# Shaping a minibinder against an HNH nuclease domain-containing protein

The target was an HNH nuclease domain-containing protein.

Target sequence: MSYDHTDHGKWSETGVPKKGWNCVGVDDLGEPSQTCEMCGTAEIRYVHIMHHPDYPADLSVGCICAENMEQDYVRPREREKRLRTLAARRKTWRRRQWKVSGRGNWYLNTEGYNLVIVPSGRKWRVVVSNRATGASQTGRTEFSLESEAQVAALTALVWAKDHLPS

Starting binder: NDDDDDDDDDAFYFIEFESPDGDEPVWELFYYNKDTGNWVMLEIPRKYPPSSIRRYIRLIKRRLRRRRRRRRRRR

A model of the two together, with the target as the first chain:
């Protein structure tokens, strides 16, 4: 089904592996503004950065090529969904009204999750919990300012929706 | 004059512990890209220690910026 995209560009080039690639990350450009390096034709917004041990360079590709390169037809779309959710909420997130708990920690309840900014030495970390199940995770990043942790808590929410579901 | 050292990433981000799939554990993390106004998601093999994560982010960010900038701006 998706192999029509595999007739162009590096798909037909000798010495380019056709599978066994791994995604290193995905960069959201905000709008379609780069050409897929594998097929050479797709204009892409979400740039999947692909690595293969037998190829000397990473390739920046669109979702369809990424699916074929890693032979996974679910994961690349999920990565894009996470970034789409982050982009959609970014503008309003800074206006959210955080509350102070009885322990003196900033918290926010949103979309079924509890987000708490907790001290970690002289820095701050984010804790996210599913309010229905009680499942919880603490992010490893430490922030110098509570406000930085509050902004970054959006990423904890997006992560929890996939990893701490109801 | 100025080397491109704007790869020092003070952007807000959250480093997640691991993928729950269990096959190959990775650090899932996000950083905010000030140049695009959007987030970048990274998957970093768990074998890399947490102390090297900022360096790894800089390396990836440099790869992304080199792809877009160098073809146009150098000389």
């Amino acid at each position: 089904m998706s192999y029509d995209h595999t007739d162009h560009g590096k798909w037909s080039e000798t010495g380019v592996p056709k599978k066994g690639w791994n995604c290193v990350g995905v960069d959201d450009l905000g709008e379609p503004s780069q050409t897929c390096e594998m097929c050479g034709t797709a204009e892409i917004r979400y740039v999947h950065i692909m690595h293969h041990p037998d190829y000397p360079a990473d390739l920046s590709v669109g979702c369809i090529c990424a699916e074929n390169m890693e032979q996974d037809y679910v994961r690349p779309r999920e990565r894009e969904k996470r970034l789409r959710t982050l982009a959609a909420r970014r503008k309003t997130w800074r206006r959210r009204q955080w509350k102070v708990s009885g322990r003196g920690n900033w918290y926010l309840n949103t979309e079924g999750y509890n987000l708490v900014i907790v001290p970690s030495g002289r820095k701050w970390r984010v804790v996210v919990s599913n309010r229905a199940t009680g499942a919880s995770q603490t992010g490893r990043t430490e922030f110098s300012l509570e406000s930085e942790a509050q902004v970054a808590a959006l990423t904890a929410l997006v992560w929890a929706k996939d990893h701490l579901p109801s | 004059n100025d080397d491109d050292d704007d790869d020092d990433d003070d952007a807000f981000y959250f480093i997640e512990f691991e993928s729950p799939d269990g096959d190959e554990p990775v650090w899932e993390l996000f950083y905010y890209n000030k140049d695009t106004g959007n987030w970048v998601m990274l998957e970093i093999p768990r074998k890399y220690p947490p102390s090297s994560i900022r360096r790894y982010i800089r390396l990836i960010k440099r790869r992304l910026r080199r792809r877009r900038r160098r073809r146009r701006r150098r000389r």

All structures here were modelled, and every effect on binding came from a computed interface score rather than an experiment.

## The binder's strands and the target's helices

The first trial, E28M, was predicted to bind much more weakly than the starting design, which served as the parent until a variant surpassed it. Glu28, on the binder's second strand, had formed salt bridges with target Arg75 and Arg82 and a hydrogen bond to target His163. The variant could not be placed confidently, plausibly because methionine offered those arginines no countercharge.

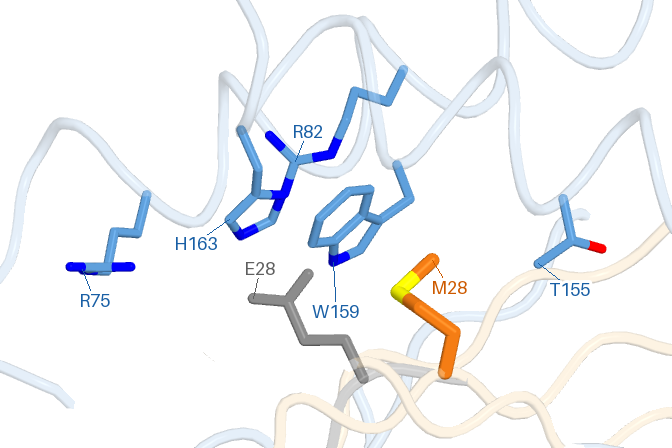
E28M, with the old side chain gray, the new one orange, and target residues including Arg75, Arg82 and His163 blue. Throughout, dashed lines are the polar contacts of just the one model drawn; some don't hold up in repeat predictions, and the text doesn't count them.

W39K was far inferior by the score. In the parent, Trp39 on the third strand lay against target Leu86 and Thr155. The lysine variant gave no reliable model, but a positive charge may have been a poor match for this partly apolar helical surface.

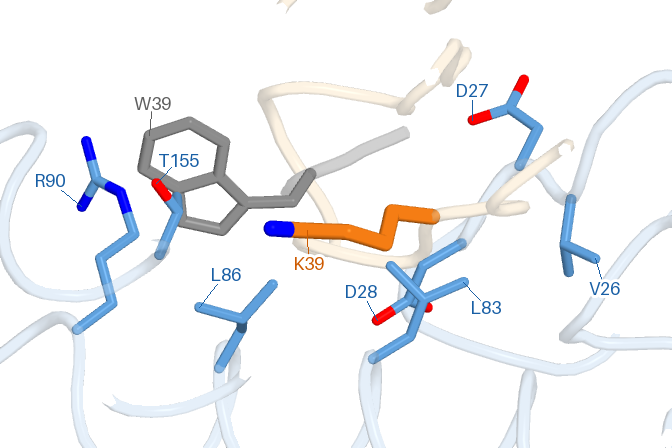
W39K laid onto the parent's pose, near target Asp28, Leu86, Arg90 and Thr155.

F17S was predicted to be strongly deleterious. The ring of Phe17, on the binder's first strand, had rested on target Arg140, and with serine the binding arrangement became uncertain. An aromatic face can stack against arginine in a way that a small hydroxyl group cannot.

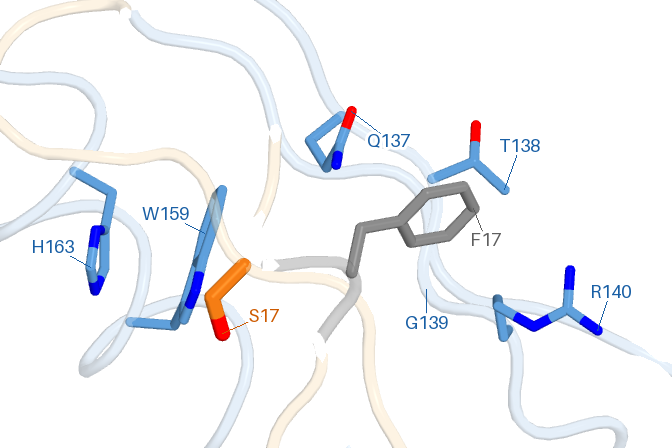
F17S superimposed on the parent's pose, beside target Gly139, Arg140 and Trp159.

Next door, E16R made predicted binding much weaker. Binder Glu16 had packed against target Trp159 without forming a salt bridge, and no dependable complex emerged with arginine. The added bulk or positive charge may have mattered more than the loss of the acid.

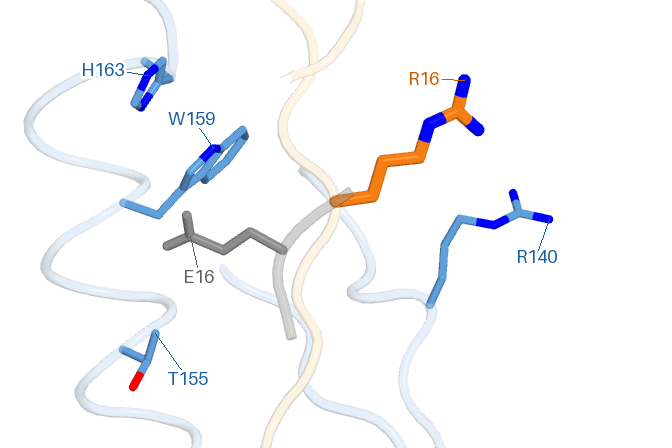
E16R with target Arg140, Thr155, Trp159 and His163.

F17L was inferior to the parent by the score. Leucine kept the position hydrophobic, yet the model could not settle where the binder sat. This suggested that the contact with target Arg140 depended on the flat ring as well as on hydrophobicity.

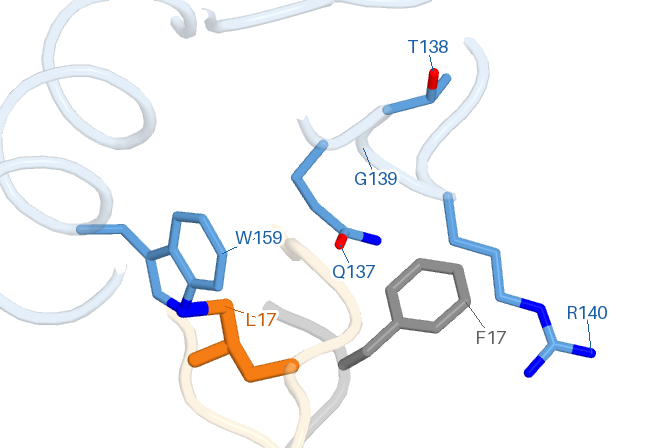
F17L near target Gln137, Gly139 and Arg140.

## The binder's helix and second strand

I60L and L64K, introduced together, were predicted to be deleterious. From the binder's helix, Ile60 had touched target Val24, while Leu64 met Asp27 and Ile49 on the target's strands. Lysine might in principle have paired with that aspartate, but no trustworthy pose supported this, and either substitution could have caused the loss.

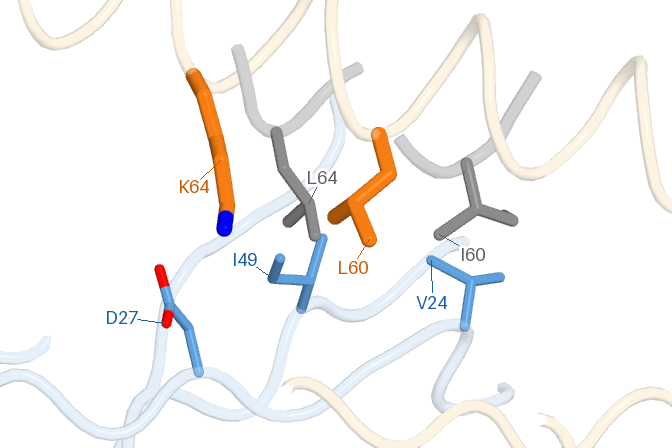
I60L and L64K opposite target Val24, Asp27 and Ile49.

With E28W, the binder was predicted to bind far more weakly. Its position on the target was again unresolved. Since methionine and tryptophan both fared badly here, the likely common cause was removal of the carboxylate that had engaged target Arg75, Arg82 and His163.

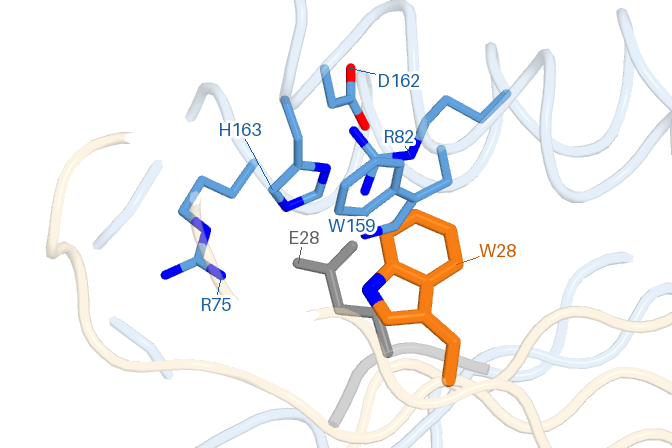
E28W among target Arg75, Arg82, Trp159 and His163.

L64F was predicted to be roughly neutral and was not kept. Phenylalanine covered target Asp27 and Ile49 just as leucine had, so the site seemed to tolerate a larger apolar group. Elsewhere, binder Tyr13 gained packing against target Val151 and Ala152, and binder Phe14 against target Thr141, with no evident benefit.

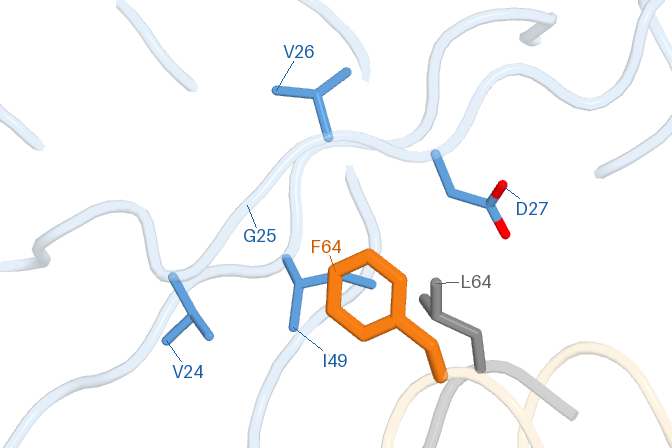
L64F facing target Val24, Asp27 and Ile49.

## The target's Arg140 loop and the binder's sheet

The pair I15V and N38Q was inferior by the score. Ile15, in a binder loop, had hydrogen-bonded through its backbone to target Arg140 and Thr141, and Asn38 on the third strand had contacted target Asp28. Both substitutions were conservative, and with the variant's placement in doubt, the contacts did not explain the decline.

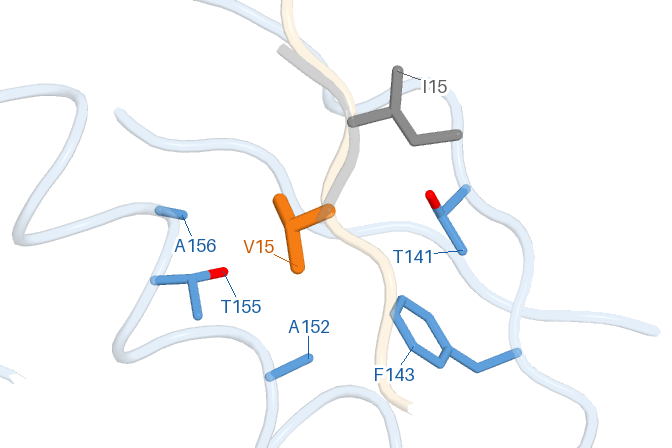
I15V near target Thr141, Phe143 and Ala152.

Combining P20L with M41W was predicted to be highly deleterious. Binder Pro20, in a loop, had no persistent contact, whereas Met41 on the third strand had paired its backbone with target Val26 and packed against target Arg79 and Leu83. No convincing complex was found. Rigid tryptophan may not have fitted where flexible methionine did, although losing the proline could also have contributed.

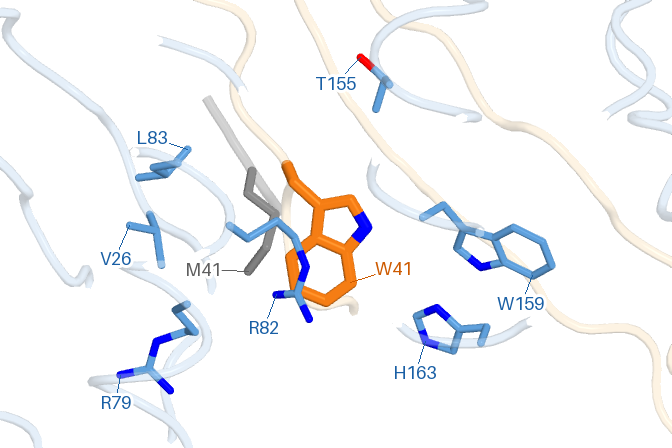
M41W with target Val26, Arg79, Arg82 and Leu83.

F17I scored far below the parent. Like leucine, isoleucine left the binder without a well-defined pose, reinforcing the inference that target Arg140 favored an aromatic partner. Branching close to the backbone might account for its larger penalty.

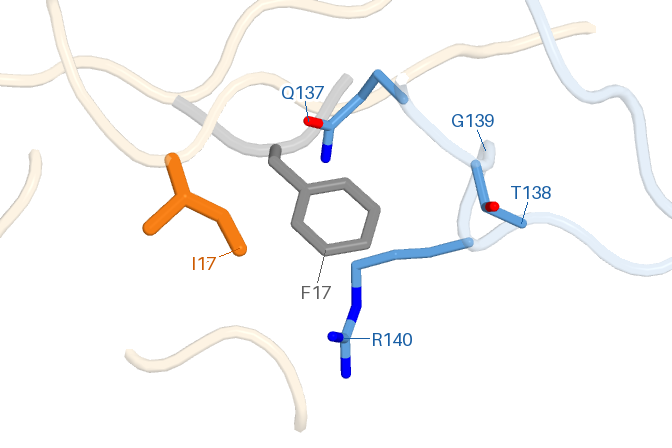
F17I alongside target Gln137 through Arg140.

A variant carrying F30R and L64S was predicted to bind much more weakly. Phe30 on the binder's second strand had covered target Leu86 and Thr155, and binder Leu64 had covered target Asp27 and Ile49. The new contacts could not be established. Making both apolar side chains polar probably cost packing, though their shares could not be separated.

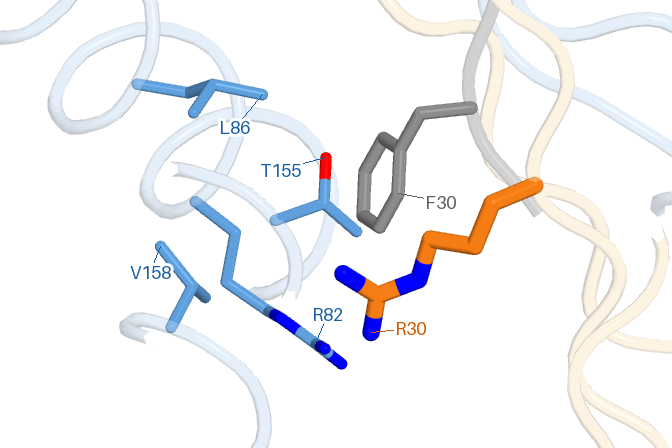
F30R near target Arg82, Leu86, Thr155 and Val158.

Y13A was predicted to be deleterious. Tyr13, in the loop before the binder's first strand, had leaned on target Thr141. The variant could not be positioned reliably, and a methyl group was presumably too short to replace the ring.

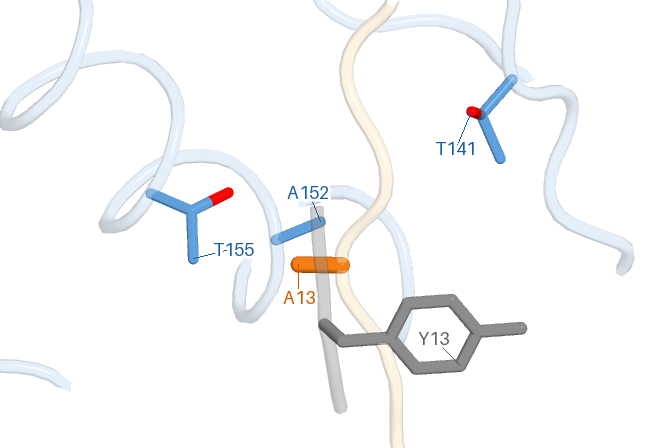
Y13A with target Thr141, Ala152 and Thr155.

F17A together with E18L was also inferior by the score. Alanine removed the ring from target Arg140, while binder Glu18 had made no lasting contact, and the resulting pose was uncertain. The loss fitted the other substitutions at position 17, but the contacts did not show why it was milder than with serine.

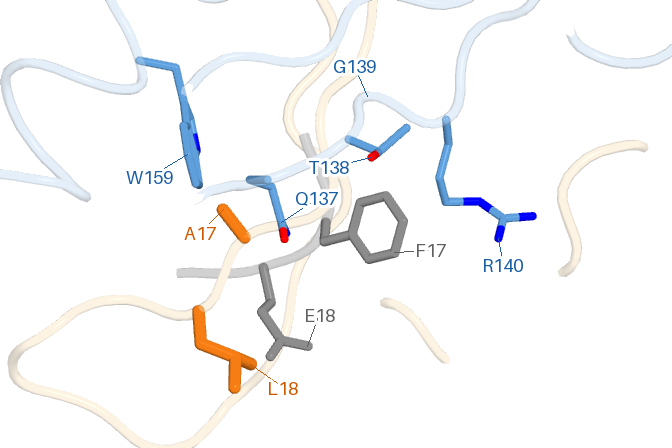
F17A and E18L laid onto the parent's pose, near target Gly139, Arg140 and Trp159.

## The backbone pairings of the first and third strands

E43I was predicted to bind more tightly and became the new parent. Glu43, on the binder's third strand, had formed salt bridges with target Arg75 and Arg79 and a backbone hydrogen bond with target Val24. Isoleucine kept the backbone bond and packed against target Cys23, Val24 and Arg79, while binder Arg67 gained a hydrogen bond to target Ser60. Apolar packing, perhaps helped by isoleucine's preference for strands, apparently outweighed the lost charge pairs.

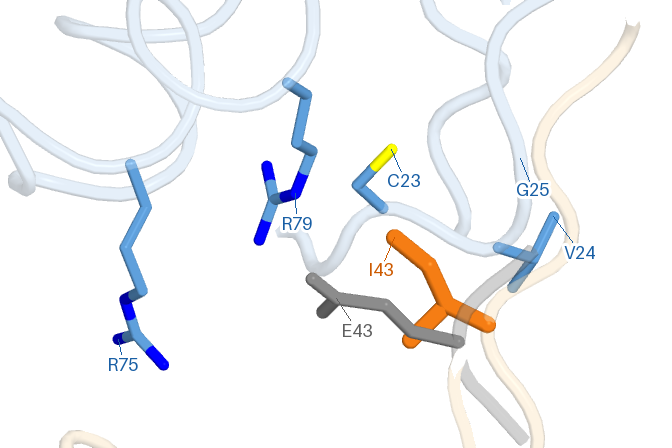
E43I beside target Cys23, Val24, Arg75 and Arg79.

On this parent, E16A was about equivalent by the score and was not carried forward. Binder Glu16 by then only grazed target Gly139, Arg140 and Thr141. Alanine hydrogen-bonded through its backbone to the latter two, and binder Met41 picked up packing against target Arg82. The glutamate side chain therefore looked dispensable, pointing to arginine itself as the earlier problem, although the parents differed.

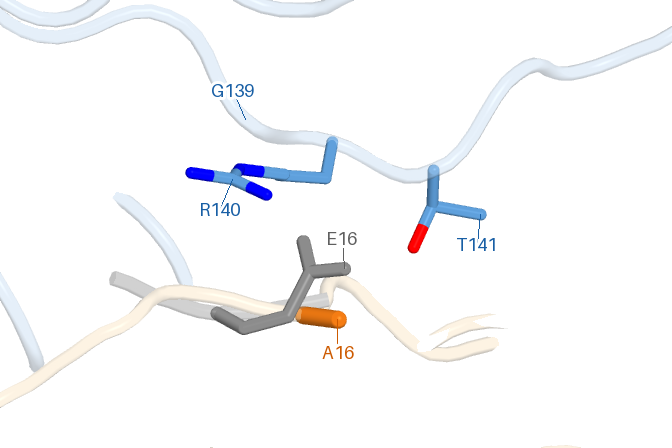
E16A with target Gly139, Arg140 and Thr141.

P20V and W39Q together were predicted to be strongly beneficial, and both were kept. Binder Val20, like the proline, only brushed target His163. Gln39 retained the backbone hydrogen bond with target Asp28 but gave up tryptophan's packing on target Leu86 and Thr155. Instead it hydrogen-bonded to the target's Asp28, Arg90 and Leu83 backbone, and packed against Asp28 and Leu83. A neutral amide both donates and accepts hydrogen bonds, which may have suited this site better than lysine's charged, donor-only group.

The binder also shifted. Its Met41 gained contact with target Arg82, its Ile44 with target Val24, and its Arg55 formed a salt bridge with target Asp58. Binder Asn38 left target Asp28, and binder Ile43 stopped packing on target Cys23 and Val24. Although the contacts drew attention to glutamine, neither substitution was tested alone, so the gain belonged to the pair.

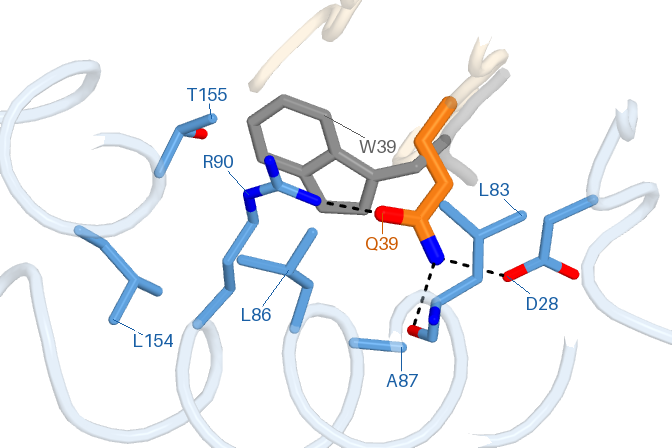
W39Q among target Asp28, Leu83, Leu86 and Arg90.

## The interface as a whole

The best design carried P20V, W39Q and E43I. It was far superior to the start by the score, and its interface was modelled with confidence.

Final binder: NDDDDDDDDDAFYFIEFESVDGDEPVWELFYYNKDTGNQVMLIIPRKYPPSSIRRYIRLIKRRLRRRRRRRRRRR

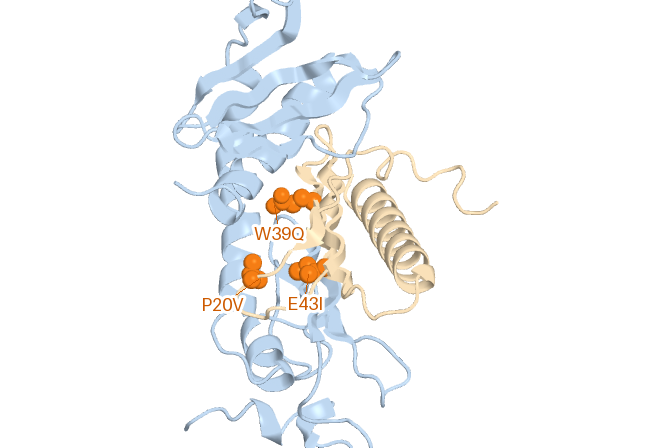
The final complex, with the target pale blue, the binder pale orange, and the side chains changed by P20V, W39Q and E43I as orange spheres.

The predictions favored a binder strand whose backbone paired with target Asp28, Val26 and Val24 through positions 39, 41 and 43. Its best side chains were glutamine at 39 (alongside Val20) reaching target Asp28 and Arg90, flexible methionine at 41 against target Arg79, Arg82 and Leu83, and apolar isoleucine at 43.

Around that strand, they favored an acid at binder position 28 facing target Arg82, phenylalanine at 30 over target Leu86 and Thr155, and aromatic rings at 13 and 17, although Phe17 made no steady contact in the final model. The binder's helix supplied packing through Tyr56 and Leu59 on target Val24 and Ile49, and arginines for target Asp27, Glu31 and Asp58.

The predictions argued against removing the acid at 28 or the rings at 13 and 17, and against arginine at 16 or lysine at 39. Arginine at 30, tryptophan at 41 and polar residues at 64 also looked best avoided, though each was tried only alongside another substitution.